The target is a bacterial DUF1858 domain-containing protein: MAKITKDTGIIDAVQEHPEIIEVFQEYGLGCIGCMAANFETIGEGAGAHGLDVDALIEDINKKISE

The starting binder is a 119-residue nanobody (VHH): DVQLVESGGGLVQAGGSLRLSCAASGFTSDDQLDYWGRQAPGKGREWVSGINLKTGKTAYASSVKGRFTISRDNAKNTLYLQMNNLKPEDTALYYCARLIFSKPPLEYWGQGTQVTVSS

The two are predicted to dock like this:
């Protein structure tokens, strides 16, 4: 069971767990390539968009555990 | 030049089935994630299903799991979505997308194909 954190790379996470795109889209992050081109980590990308990073990470890990 | 073209949409009664195709052309990468999304009128975009081309790993949104199946024909460079037991809430514009794992990453979308499920 892999754990995703705010320091996990956006592309690395998507490569290993494609299902997290659903969570990104629920938070309004529709262009994954755009986000990954400007930010390395999930925390950086979500933070720059003003999102609750802790909530996002929690939802991502719930999705992966399903 | 690169292109993604969806087809196979249409009008179908609830309980019916459709198979969507996404033909890709002009791409040179094989390290990528292909996925389907949908957008109903007046709603946000919803991710539906994805497949990592290199590993073959598939994933599904919970709203479609058990009813939809993603697959890929590598020889034809074509992505498929088999949709069974369709419901009116599946009505949407369905689009395919390709996320290329390059530096910087590149993401492409098709124009979409309309699926309408009547009750």
């Amino acid at each position: 069971m892999a754990k995703i954190t705010k320091d996990t790379g956006i592309i690395d996470a998507v490569q290993e767990h494609p299902e997290i795109i659903e969570v990104f889209q629920e938070y309004g992050l529709g262009c994954i390539g755009c986000m990954a081109a400007n930010f390395e980590t999930i925390g950086e990308g979500a933070g720059a968009h003003g999102l609750d990073v802790d909530a996002l990470i929690e939802d991502i890990n719930k999705k992966i555990s399903e | 030049d690169v292109q993604l073209v969806e087809s196979g949409g249409g009008l179908v009664q609830a309980g019916g089935s459709l198979r969507l195709s996404c033909a890709a052309s002009g791409f040179t990468s094989d390290d990528q994630l292909d996925y389907w999304g949908r957008q109903a009128p007046g709603k946000g975009r919803e991710w539906v299903s994805g497949i990592n081309l290199k590993t073959g790993k598939t994933a599904y949104a919970s709203s479609v799991k058990g009813r939809f199946t993603i697959s890929r024909d590598n020889a034809k460079n074509t992505l498929y979505l088999q949709m069974n037991n369709l419901k009116p809430e599946d009505t949407a514009l369905y689009y395919c997308a390709r996320l290329i794992f390059s530096k910087p990453p590149l993401e492409y979308w098709g124009q979409g194909t309309q699926v309408t499920v009547s009750s």

The site is mostly helical. Target residues Ile11, Val14, Pro18 and Ile21 offer a nonpolar surface that continues over Cys31, Ile32, Gly33, Ala36 and Ala37, while Gln15, Glu16, Glu19, Glu22 and Gln25 supply polar and acidic groups. The binder sets CDR1 against target Pro18 and Ile21, CDR2 along the stretch from Gln15 to Glu19, and CDR3 over Ile11, Gln15 and the region from Ile32 to Ala37. The binder's framework takes part through Trp47 and Trp109.

Numbering runs sequentially along each chain and follows no antibody scheme. Every structure and binding outcome here comes from computational prediction, and none has been measured.

## Variant 1: Leu99Gln

Introduce Leu99Gln into the starting design and what you get is a predicted decline in binding. Leu99, in CDR3, rests against target Ile32, whereas the glutamine variant cannot be placed reliably on the target. A polar amide is probably a poor partner for that hydrocarbon side chain, and leucine stays.

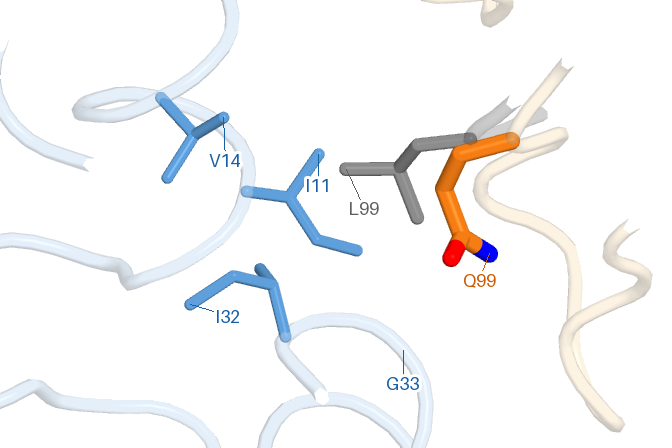
Leu99Gln is shown with the old side chain in gray, the new one in orange, and target Ile11, Val14, Ile32 and Gly33 in blue. Each close-up shows one of several predicted models, with close polar atoms joined by dashes; the text counts only contacts that most of the models share.

## Variant 2: Pro105Tyr

What is modeled here is Pro105Tyr, and it appears to leave binding essentially unaffected. The CDR3 proline touches target Ile11, Gly33, Ala36 and Ala37, of which tyrosine keeps Ile11 and Ala36. The position seems to tolerate a much larger ring without profiting from it, so the starting design remains the running best.

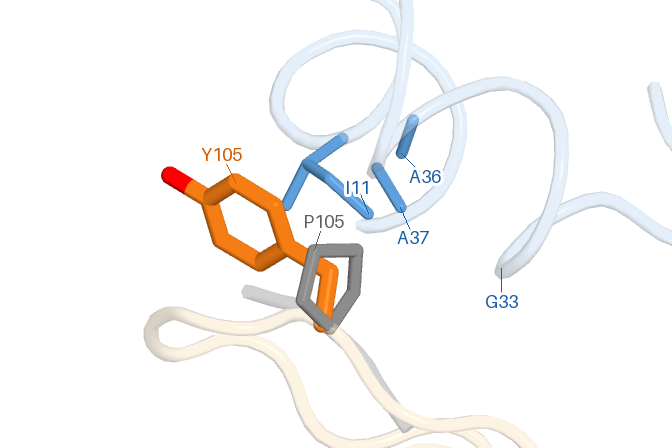
Pro105Tyr is shown beside target Ile11, Gly33, Ala36 and Ala37.

## Variant 3: Lys57Trp

The Lys57Trp mutant is expected to bind less tightly than the running best. Lys57, in CDR2, hydrogen-bonds to the backbone of target Glu16 and lies against Pro18. With tryptophan, no dependable binding arrangement emerges. A rigid, uncharged ring is plausibly a poor replacement for a flexible, positive side chain along this acidic stretch, and lysine is kept.

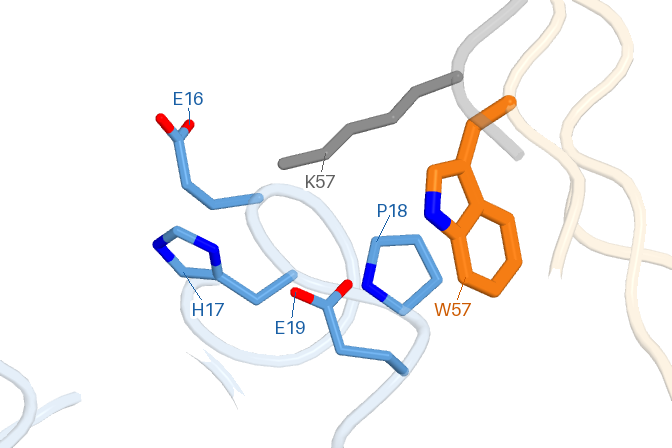
Lys57Trp is shown with target Glu16, His17, Pro18 and Glu19.

## Variant 4: Phe101Leu and Pro105Ala

For Phe101Leu together with Pro105Ala, the predicted binding outlook is negative. In the running best, Phe101 meets target Ile11 and Gln15, while Pro105 covers Ile11, Gly33, Ala36 and Ala37. Shrinking both CDR3 residues leaves the binder's placement uncertain. Loss of nonpolar surface is a reasonable explanation, but this variant alone cannot divide the blame. Neither substitution is kept.

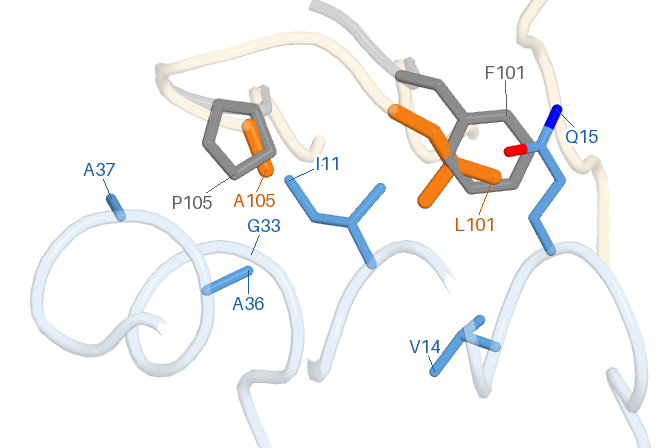
Phe101Leu and Pro105Ala are shown with target Ile11, Val14, Gln15, Gly33, Ala36 and Ala37.

## Variant 5: Tyr35Asn

Here's the takeaway for Tyr35Asn: predicted binding improves. The CDR1 tyrosine leans on target Ile21, which asparagine only grazes. Elsewhere, binder Ser62 gains a backbone hydrogen bond to target Glu22, and binder Trp109 loses its contact with target Cys31. A smaller, polar residue may let the nanobody settle differently, so the benefit need not arise at position 35 itself. Asn35 is carried forward in the new running best.

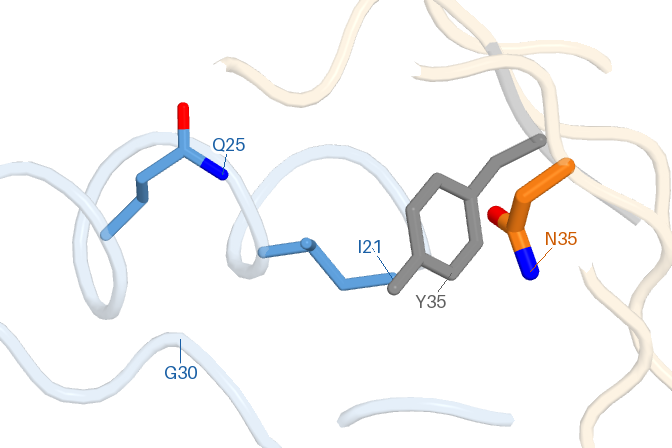
Tyr35Asn is shown near target Ile21, Gln25 and Gly30.

## Variant 6: Asp31Gly

Introduce Asp31Gly and you get a decline in computed binding. Asp31, in CDR1, only brushes target Gln15, and glycine makes no consistent contact at all. So small a difference hardly explains the result, although glycine could make the loop floppier. Aspartate stays.

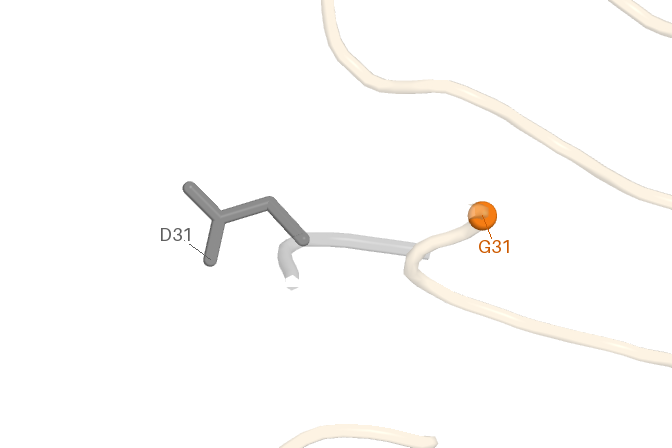
Asp31Gly is shown with the old binder laid onto the new pose and no target residue close enough to draw.

## Variant 7: Leu33His

The substitution modeled in this case is Leu33His, and it appears to impair binding severely. Leu33, in CDR1, sits against the ring of target Pro18, and with histidine the prediction no longer settles on a credible complex. The likely problem is that a polar imidazole needs hydrogen-bond partners, which a proline ring cannot offer. Leucine is retained.

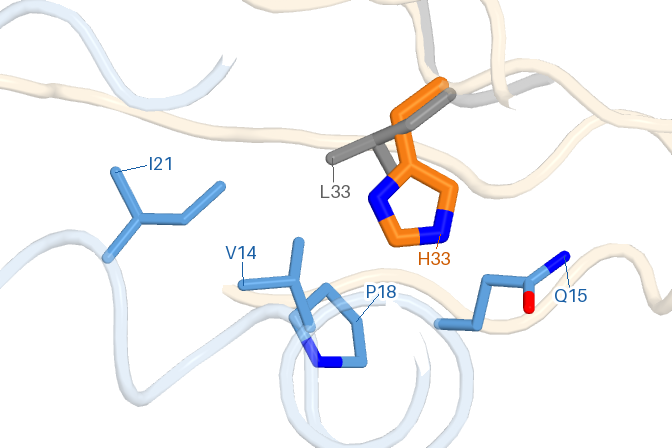
Leu33His is shown among target Val14, Gln15, Pro18 and Ile21.

## Variant 8: Phe101Leu

The Phe101Leu single mutant is predicted to bind less tightly than the running best. Phe101 now contacts target Ile11, Val14 and Gln15. Leucine keeps Ile11 and Gln15 but misses Val14, and binder Pro105 also comes away from target Ile11. This suggests that the reach of the phenyl ring matters, and Phe101 stays. The substitution is unfavorable without Pro105Ala, though here it is tested with Asn35 present.

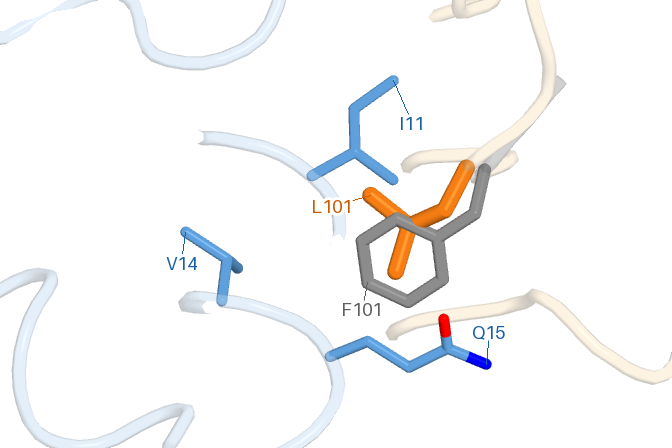
Phe101Leu is shown against target Ile11, Val14 and Gln15.

## Variant 9: Lys57Arg

For Lys57Arg, the computed binding outlook is neutral. Arginine preserves the hydrogen bond to the backbone of target Glu16 and trades the Pro18 contact for a salt bridge with Glu19. Either long, positive side chain seems to suit this spot, and a surface salt bridge often adds little because water competes for both charges. The running best keeps lysine.

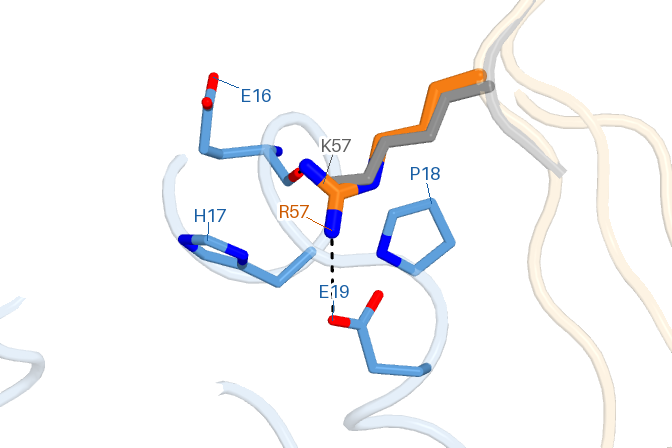
Lys57Arg is shown alongside target Glu16, His17, Pro18 and Glu19.

## Variant 10: Leu99Asp

Here's the takeaway for Leu99Asp: predicted binding deteriorates sharply. Where leucine lies against target Ile32, aspartate yields no trustworthy complex to inspect. Stripping water from a carboxylate to put it beside a nonpolar group is costly, which would fit both this result and the decline with glutamine. Leu99 remains.

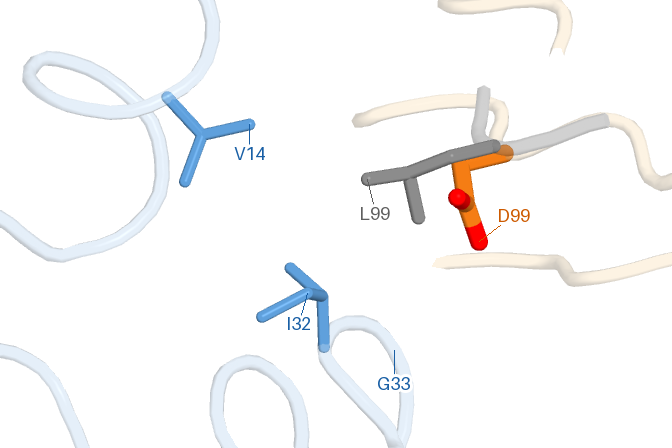
Leu99Asp is shown with target Val14, Ile32 and Gly33.

## Variant 11: Asn35Leu

Introduce Asn35Leu and the result is weaker predicted binding. Both side chains make only glancing contact with target Ile21, and binder Lys57 even gains a hydrogen bond to target His17, so the contacts do not account for the decline. Asparagine fares better than both tyrosine and leucine, which hints at a preference for something small and polar, and it stays.

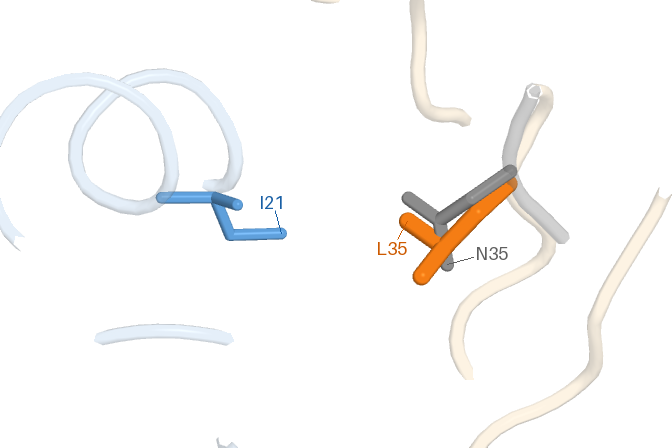
Asn35Leu is shown next to target Ile21.

## Variant 12: Leu99Phe

What is modeled this time is Leu99Phe, and it appears to leave binding about where it is. Phenylalanine gives up leucine's packing against target Ile32 and just skims Ile21, while binder Pro105 loses target Ile11. Set beside glutamine and aspartate, this suggests that nonpolar character at position 99 matters more than one exact contact. With nothing gained, leucine is kept.

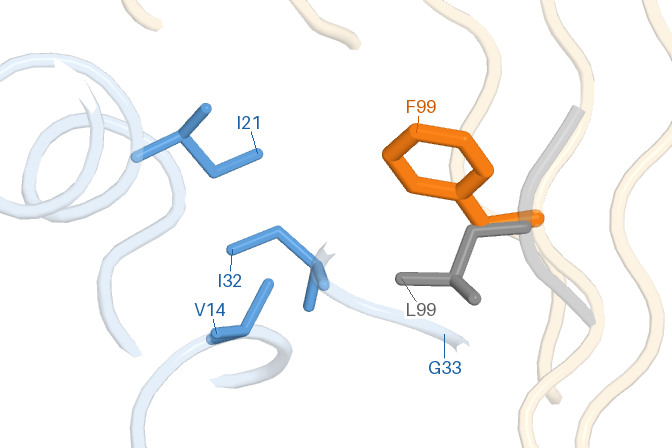
Leu99Phe is shown among target Val14, Ile21, Ile32 and Gly33.

## Variant 13: Phe101His

The Phe101His mutant is expected to bind far less tightly than the running best. Phenylalanine spans target Ile11, Val14 and Gln15, but the histidine variant finds no convincing position on the target. An aromatic ring alone is apparently not enough. Together with the leucine result, this points to a need for both size and hydrophobicity, and Phe101 is retained.

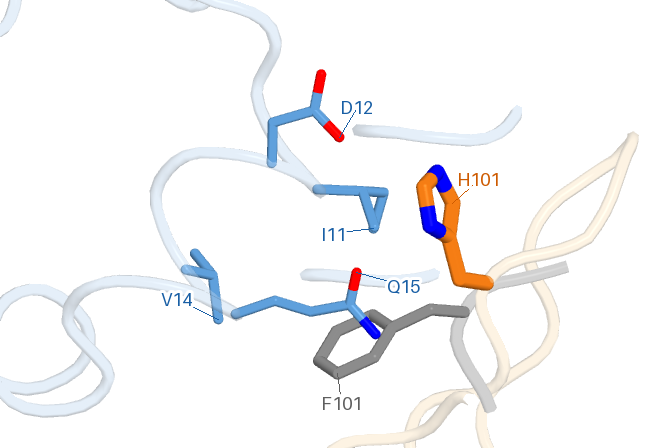
Phe101His is shown with target Ile11, Asp12, Val14 and Gln15.

## Variant 14: Leu33Phe

For Leu33Phe, the modeled binding outlook is negative. Phenylalanine keeps leucine's contact with target Pro18 and reaches Ile21 as well, so lost packing is not the explanation. The wider ring may fit less comfortably, although it is tolerated better than the more polar histidine. Leucine stays.

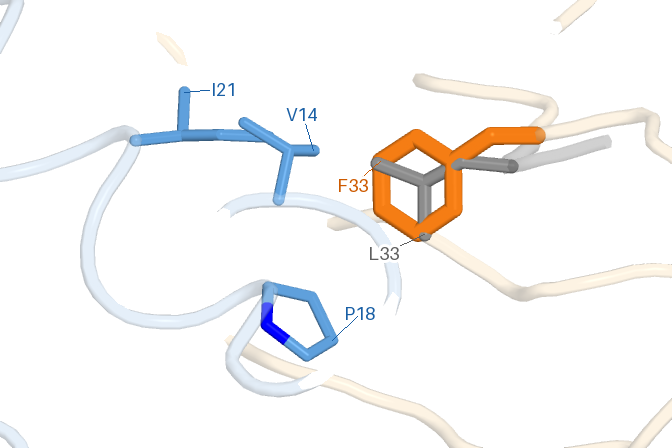
Leu33Phe is shown beside target Val14, Pro18 and Ile21.

## Variant 15: Asn52Ala

Here's the takeaway for Asn52Ala: predicted binding improves greatly. Asn52, in CDR2, hydrogen-bonds to the backbone of target Gln15, whereas alanine simply nestles against that residue. Around it, binder Asp31 gains a hydrogen bond to Gln15, binder Lys54 comes to rest on Gln15 too, and binder Leu33 shifts from target Pro18 to Val14.

In exchange, binder Lys57 loses its hydrogen bond to the target Glu16 backbone, and binder Pro105 loses target Ile11. A plausible reading is that the shorter side chain lets CDR1 and CDR2 close around Gln15, which outweighs the bonds given up. Ala52 joins Asn35 in the running best.

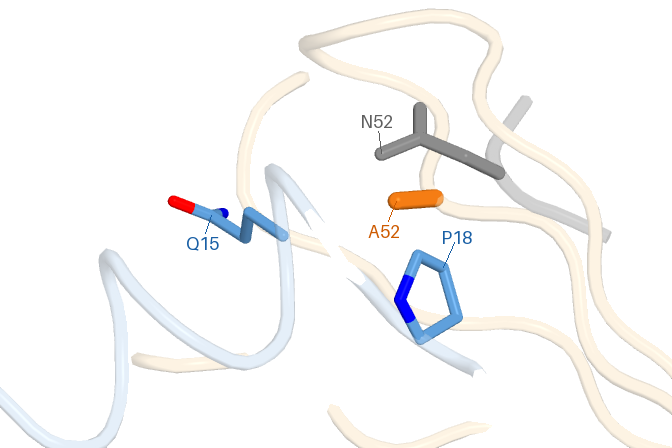
Asn52Ala is shown with target Gln15 and Pro18.

## Variant 16: Asp30Leu and Pro105Val

Introduce Asp30Leu with Pro105Val and what you get is an improvement in predicted binding. In CDR1, Leu30 is as marginal a contact for target Gln15 as the aspartate it replaces. In CDR3, Val105 sits on target Ala36 and Ala37, just as proline does in the running best.

These contacts leave the gain unexplained. Removing a negative charge near an acidic target could help, as could a different fit against the alanines, but neither substitution is tested alone. Both are carried forward.

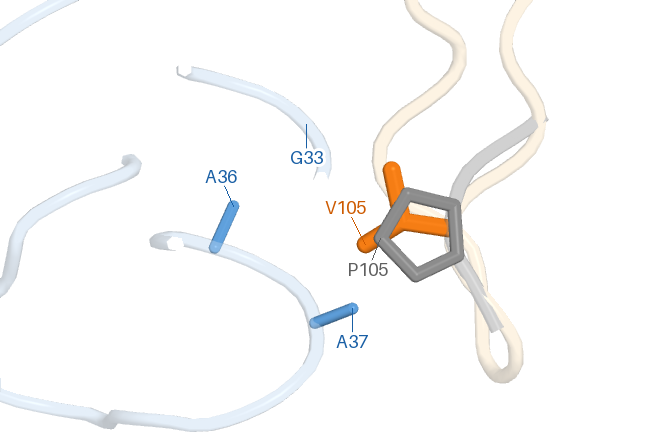
Pro105Val is shown against target Gly33, Ala36 and Ala37.

## The resulting design

The best design overall carries Asp30Leu, Tyr35Asn, Asn52Ala and Pro105Val: DVQLVESGGGLVQAGGSLRLSCAASGFTSLDQLDNWGRQAPGKGREWVSGIALKTGKTAYASSVKGRFTISRDNAKNTLYLQMNNLKPEDTALYYCARLIFSKPVLEYWGQGTQVTVSS

Its interface is modeled with confidence, and it is predicted to bind far better than the starting nanobody.

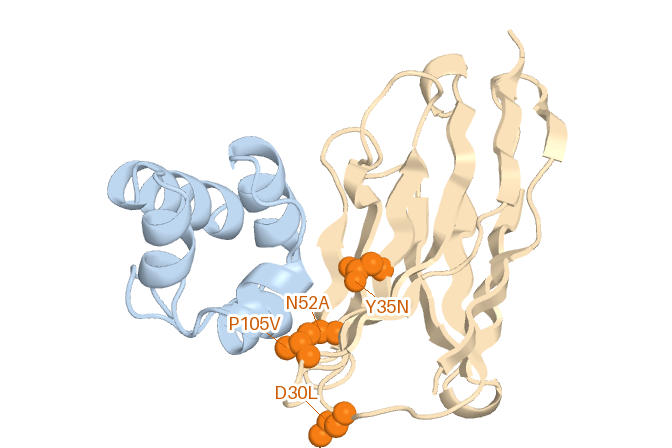
The whole final complex is shown with the target in pale blue, the binder in pale orange, and the side chains that differ from the start as orange spheres.

## What this target wants from a binder

The predictions favor nonpolar side chains at the heart of the interface. Binder Phe101 covers target Ile11, Gln15 and Ala36, and its large hydrophobic ring does better than leucine or histidine. Binder Leu99 lies on target Ile32 and Gly33, with phenylalanine an acceptable alternative. Binder Leu33 meets target Val14 and is preferred over both rings tried. Position 105, facing target Ala36 and Ala37, looks more forgiving: tyrosine is neutral, and valine is favorable when paired with Leu30.

Around target Gln15, the models favor a small residue at binder position 52, with binder Lys54 and Thr55 also touching Gln15 and Thr55 hydrogen-bonding to its backbone. They prefer a long, positive side chain at position 57, where the final lysine forms a salt bridge with target Glu16, and a small, polar one at position 35.

Other binder residues contribute without having been varied. Trp47 lies on target Ile21 and Glu22 and makes a backbone hydrogen bond to Gln25, Ala59 touches target Pro18 and Glu19, and Ser62 hydrogen-bonds to target Glu22 and Lys63.

The predictions argue against polar or charged replacements at binder positions 33, 99 and 101, tryptophan at 57, glycine at 31, and bulkier, more hydrophobic residues at 35. They also caution against preserving every contact for its own sake, since at positions 35 and 52 they favor a smaller side chain that gives up an interaction while others form elsewhere.